User: The target is a DUF3887 domain-containing protein from Tenuifilum, and the binder is a nanobody.

Target: MNKILIALFVLTWALPGKTQLGYTLEEIIQKYGDNYSVGYNSDSLFYAIFENVKAGRSEKKTVMITLFNSDRKDAICIGKLIVYSLDEINEAVDKFNKKYVKKSELEWKDYENGILYIIDIDRNRGLFTITSLIDL

Starting nanobody: EVQLQASGGGLVQAGGSLRLSCAASRSVENALSDGWYRQAPGKQRELVASIFLFDFIVYPDSVKGRFAISRDNAENTVYLQMNSLKPEDTAVYYCNTKTLDGQRFWGQGTQVTVSS

Backbone model:
Amino acid sequence: MNKILIALFVLTWALPGKTQLGYTLEEIIQKYGDNYSVGYNSDSLFYAIFENVKAGRSEKKTVMITLFNSDRKDAICIGKLIVYSLDEINEAVDKFNKKYVKKSELEWKDYENGILYIIDIDRNRGLFTITSLIDL
Amino acid sequence: EVQLQASGGGLVQAGGSLRLSCAASRSVENALSDGWYRQAPGKQRELVASIFLFDFIVYPDSVKGRFAISRDNAENTVYLQMNSLKPEDTAVYYCNTKTLDGQRFWGQGTQVTVSS
Repeated sequence: MNKILIALFVLTWALPGKTQLGYTLEEIIQKYGDNYSVGYNSDSLFYAIFENVKAGRSEKKTVMITLFNSDRKDAICIGKLIVYSLDEINEAVDKFNKKYVKKSELEWKDYENGILYIIDIDRNRGLFTITSLIDL
Repeated sequence: EVQLQASGGGLVQAGGSLRLSCAASRSVENALSDGWYRQAPGKQRELVASIFLFDFIVYPDSVKGRFAISRDNAENTVYLQMNSLKPEDTAVYYCNTKTLDGQRFWGQGTQVTVSS
């Protein structure tokens, strides 16, 4: 076994791709701009809504909602939600089924990066979301 | 063409409550968010509340804790519960639906008047 090839594989495997997960709100604003709104859900989970941004797997501008572990300045993004038109859902499901480990009908896990992916559907609006969560 | 029908305005004394309704004639395809805006005479229209899919909600500080937006998907209707009303809440209130691609549909206004 070539130890250099094993070391290079482990090094590249240990360098996850760049995502918004683990970054602060200030860092995400620096990338996506300051056109955002903030709020809290019923469980006091802090979020920021970035509209008209290029994010996720679509070339089209969409909405990205970032979830934080607190509302403090040093809080990190623990989840990201990207909005898509419902007519894209079969392609998204097919890609997730091929790339990640299916946990339930609309949930997948990327064990390499420790990310849980969830699809939620709003049939009334004709939209769905892909949520990326840090799986701790 | 979808039509938004806003209703529920009226005259109320300070400290009182009103509930506004905005009924859509049909579901709006790719509807991202619904919102309530208000405009007082001589002022610019301002956001009052916005609800995105899956109940992500935004309020400006001026109404936070007093107003609550909600949506009934089965009725294609968005509500604004307004509590602890103040004279400065006096305005024409408009509802709006925004699509993912940025198109906006507006309802006609409903007058809210809060007397001291």

How does this design sit?

Advisor: It lies across the target's strands and an adjoining loop. In CDR2, F52 rests on target I49 and E51, and F56 on target Y47, I65, L67 and L81. CDR1 meets the loop, where D34 forms a salt bridge with target R125. In CDR3, K98 pairs with target E51.

Numbering is sequential along each chain, not an antibody scheme. All structures and binding effects here are computed predictions, not laboratory measurements.

User: What does D34Q/L53F/F54Y/L100V do?

Advisor: It is predicted to diminish binding greatly. Q34 gives up the salt bridge, and V100 loses target T62, V83 and Y84. F53 reaches more of the target and Y54 hydrogen-bonds to target D120, apparently without compensating. No substitution can be blamed individually, and the starting design remains the parent.

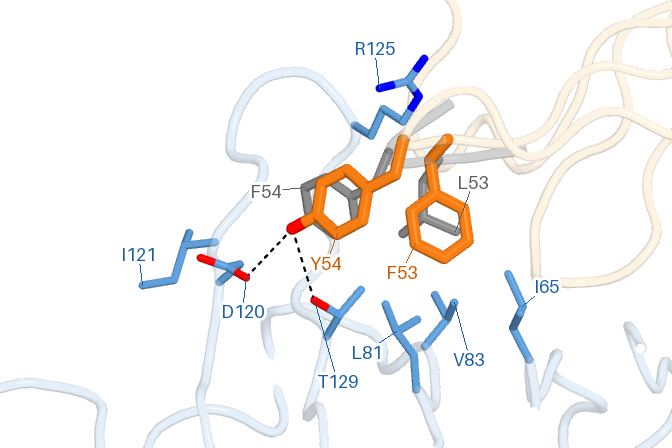
L53F/F54Y near target V83, D120 and T129, with old side chains gray, new ones orange and target residues blue. Dashes in these pictures mark polar contacts in a single prediction; the text counts only contacts that most of the models share.

User: And N30L/L32I?

Advisor: This mutant is a better predicted binder and becomes the parent. L30 trades a hydrogen bond to target S85 for packing against it, while still touching target L127 and keeping the backbone bond to target R125. Leucine may suit this partly hydrophobic spot, though its effect is not isolated. The gain comes despite looser contact between I32 and target V63 and V83, and the loss of D34's salt bridge.

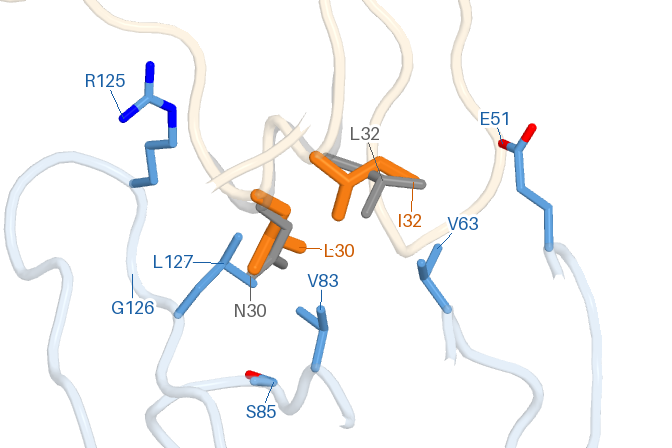
N30L/L32I beside target V63, V83, S85 and L127.

User: What about V28I/E29D/L53P/F54L?

Advisor: It is predicted to boost binding, and all four substitutions enter the parent. Positions 28 and 29 still only graze the target loop. The smaller P53 keeps target V83, and L54 keeps target L81 and D120. Meanwhile D34 regains its salt bridge, F56 regains target L81, and S27 settles against target N124. A slimmer, stiffer CDR2 may let its neighbours seat better.

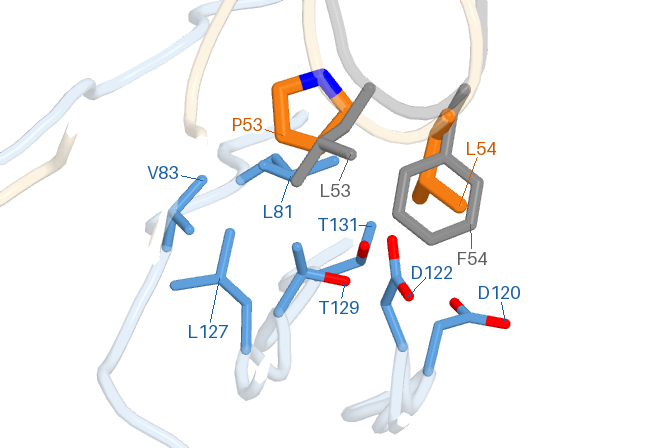
F54L/L53P facing target L81, V83 and D120.

User: How does I28S/L30A fare?

Advisor: It is a poorer predicted binder, so the parent stays. A30 retains the backbone bond but no longer reaches target S85 or L127. Position 28 hardly touches the target either way, making the lost leucine packing the likelier cause.

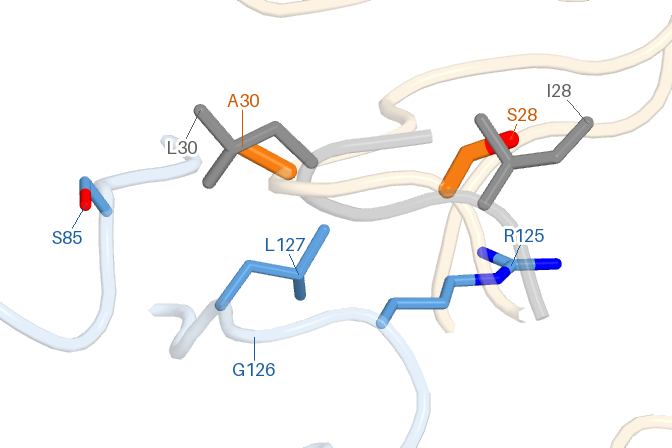
L30A/I28S near target S85, R125 and L127.

User: What happens with S27N/L54R/V58N/L100S?

Advisor: Predicted binding diminishes, and the mutant is dropped. R54 adds a salt bridge to target D120 and N58 a hydrogen bond to target S37, while N27 preserves serine's contacts. However, S100 leaves target T62 and S85, and F56 leaves target L81. The new polar bonds may not repay the lost packing.

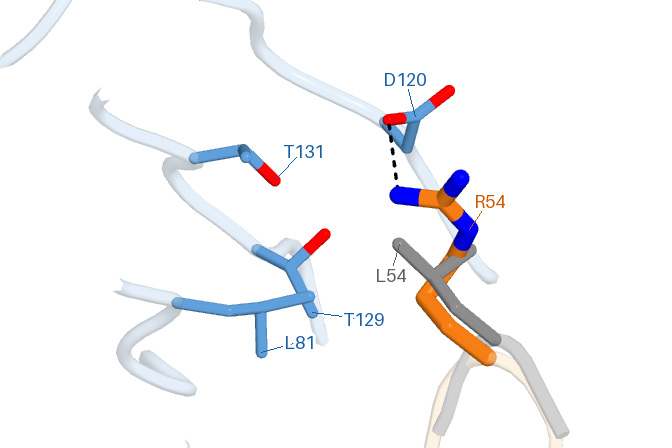
L54R beside target L81 and D120.

User: And D29L/A31D/I32A/F56L?

Advisor: This is a poorer predicted binder than the parent. D31 gains a salt bridge to target R125, and L29 stays peripheral. But A32 withdraws from target V63 and V83, and L56 loses target L67 and L81. The smaller side chains probably leave this hydrophobic surface underfilled.

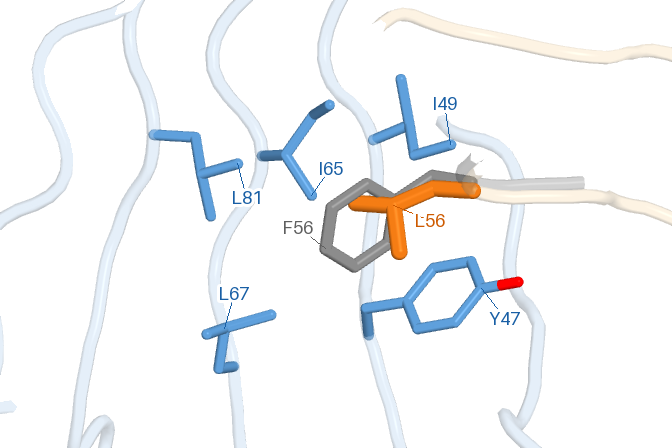
F56L among target Y47, I65, L67 and L81.

User: What does F52N/K98L do?

Advisor: It is predicted to diminish binding sharply. The parent's F52 ring covers target I49, E51 and V63, whereas N52 merely brushes target I65. Uncharged L98 cannot keep lysine's salt bridge to target E51. Both substitutions strip the same patch, so their effects cannot be separated here.

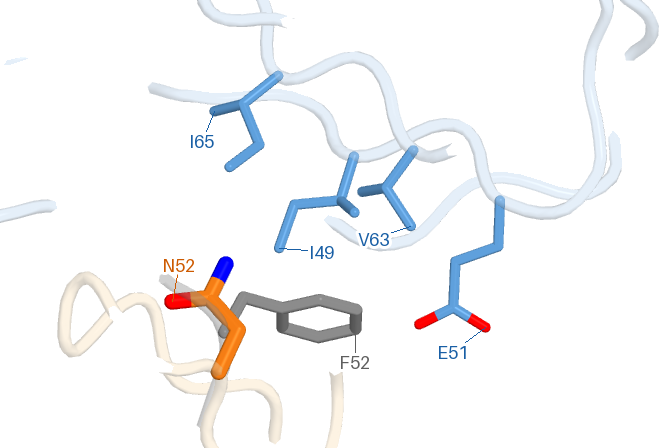
F52N near target I49, E51, V63 and I65.

User: How about S27Y/I28Y/P53F/I57A?

Advisor: The result is a poorer predicted binder. Y27 loses serine's hydrogen bond to the backbone of target N124, Y28 remains marginal, and A57 keeps the backbone bond to target Y47. F53 actually adds contact with target R125, L127 and T129, so the contacts offer no clear explanation.

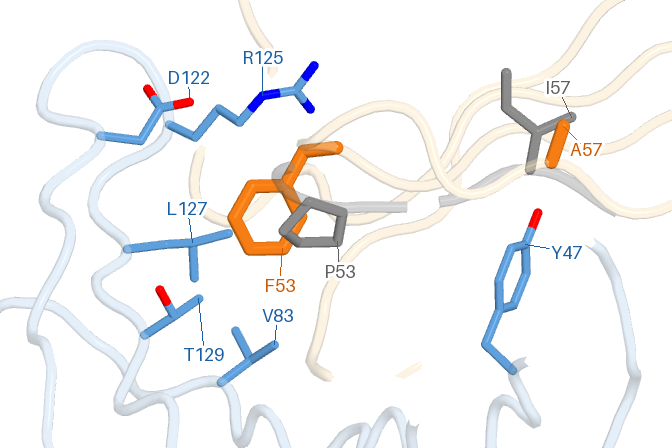
P53F/I57A with target Y47, V83, R125, L127 and T129.

User: And L30W/V58H?

Advisor: Predicted binding is about unchanged, so the parent stays. W30 keeps leucine's contacts and hydrogen-bonds to target S85, while H58 adds a bond to the backbone of target V38. Both sites seem to accept larger residues without clear benefit.

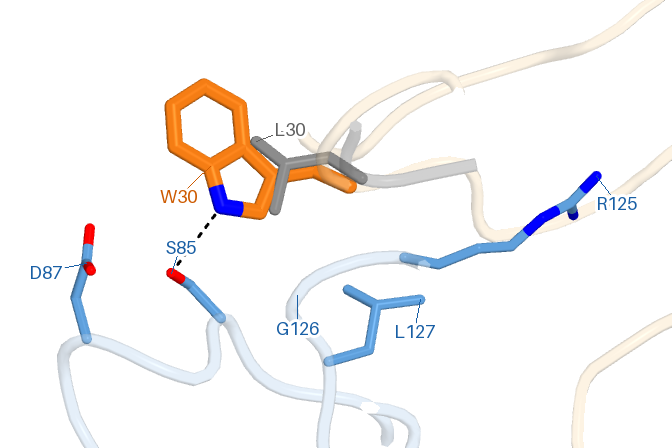
L30W beside target S85, R125 and L127.

User: What comes of S27I/D29W?

Advisor: It is a comparable predicted binder and is not retained. I27 still touches target N124 but loses the hydrogen bond. W29 lies against target R125 and G126, which aspartate only skims. These changes may cancel, or each may matter little.

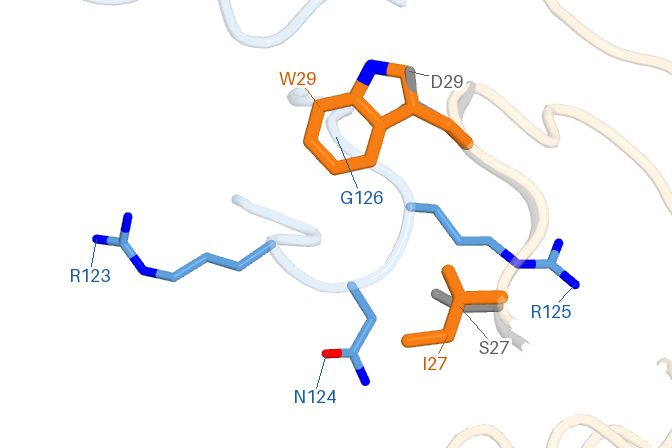
D29W/S27I along target N124, R125 and G126.

User: What about I28V/A31L/I32V/I57T?

Advisor: Predicted binding holds roughly level, leaving the parent in place. L31 gains backbone hydrogen bonds with target R125, while V32 loses target V83 and D34 loses its salt bridge. V28 stays peripheral. T57 keeps the bond to target Y47, which needs only the binder's backbone.

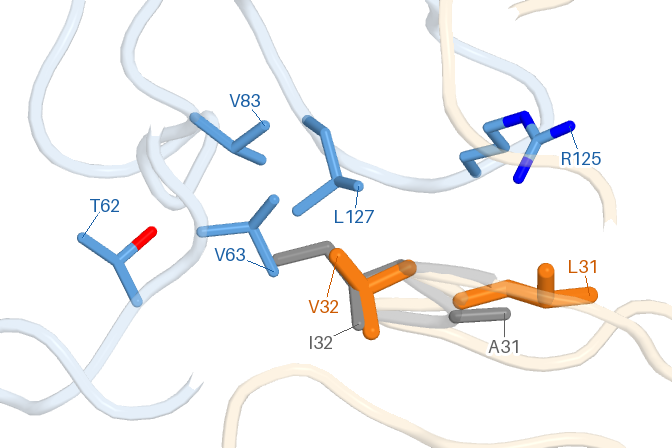
I32V/A31L near target V63, V83 and R125.

User: And A31D/F52N?

Advisor: This mutant is a far poorer predicted binder. N52 again forfeits the ring's packing, and D31 scarcely reaches target R125, against which alanine rests in the parent. With K98 intact this time, suspicion falls on F52N, although it never appears alone.

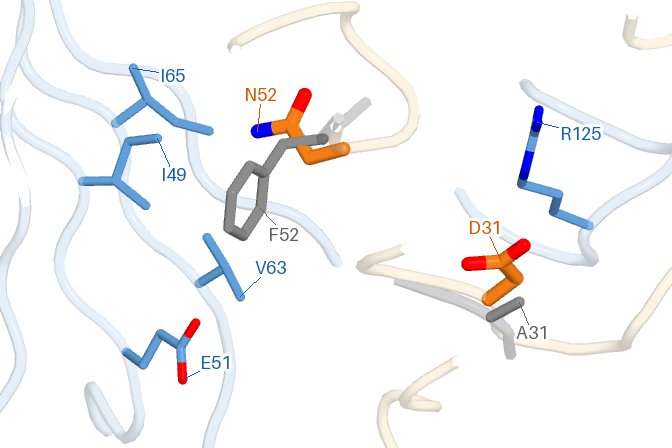
F52N/A31D with target I49, E51, V63 and R125.

User: How does F52Y/V58T compare?

Advisor: It is predicted to bind about as well as the parent, which stays. Y52 preserves phenylalanine's contacts and adds a hydrogen bond to target E51. T58 still touches target S37 and now bonds to the backbone of target V38. The ring, more than the added hydroxyl, seems to be what counts at 52.

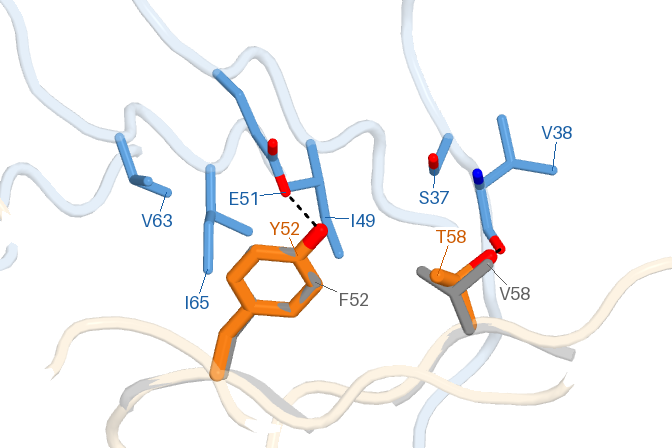
F52Y/V58T facing target S37, V38, I49 and E51.

User: What does L30M/L54F/F56Y/V58P do?

Advisor: It is predicted to diminish binding. M30 loses target S85, and F54 shifts from target L81 toward target I121, D122 and T129. Y56 exchanges target L67 for target N41, while P58 adds target I49. S27 and A31 also lose their loop contacts. No single cause stands out.

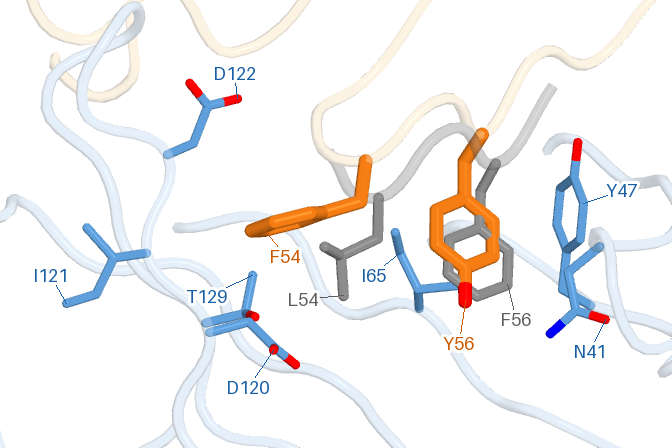
F56Y/L54F near target N41, Y47, D120 and T129.

User: And F52Y/P53V/I57T/V58T?

Advisor: Predicted binding is essentially the same, and the mutant is not kept. Y52 hydrogen-bonds to target E51 but loses target V63, and V53 adds target T129. T57 keeps its backbone bond and T58 bonds to target V38, while D34's salt bridge disappears. CDR2 appears to tolerate these modest changes in size.

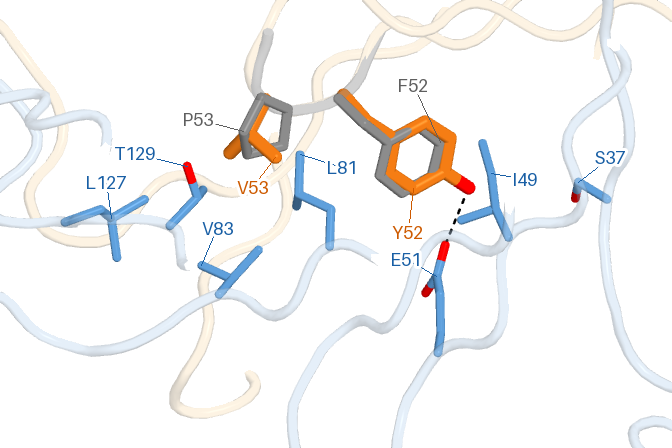
F52Y/P53V beside target I49, E51, V83 and T129.

User: Which design is best overall?

Advisor: The best predicted binder carries N30L/L32I plus V28I/E29D/L53P/F54L, and its interface is modelled with confidence.

Final nanobody: EVQLQASGGGLVQAGGSLRLSCAASRSIDLAISDGWYRQAPGKQRELVASIFPLDFIVYPDSVKGRFAISRDNAENTVYLQMNSLKPEDTAVYYCNTKTLDGQRFWGQGTQVTVSS

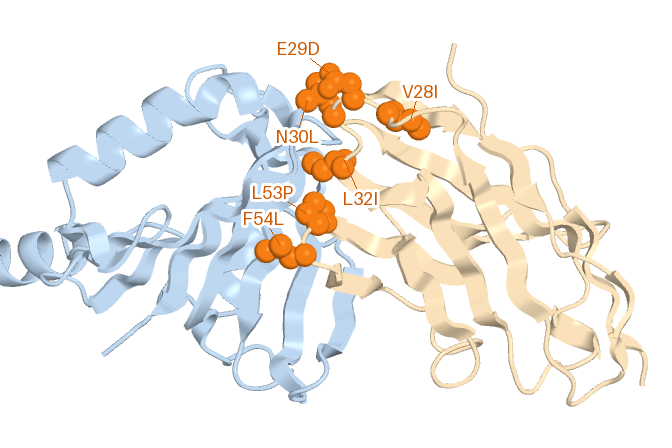
The final complex, with the target pale blue, the binder pale orange and side chains that differ from the start as orange spheres.

User: What does this target want from a binder?

Advisor: The predictions favor hydrophobic coverage of its strands, though every mutant combines substitutions, so individual preferences are inferences. They point to an aromatic ring at binder position 52 over target I49 and E51, F56 in the patch around target Y47, and leucine or tryptophan at 30 against target S85 and L127. They also favor compact proline or valine at 53, leucines at 54 and 100, a branched hydrophobic residue at 32, and K98 opposite target E51.

They disfavor asparagine at 52 most strongly. Poorer predicted binders also include those with phenylalanine at 53, alanine at 30 or 32, or smaller residues at 56 or 100. Extra hydrogen bonds and salt bridges bring no reliable predicted gain, especially when packing is lost elsewhere.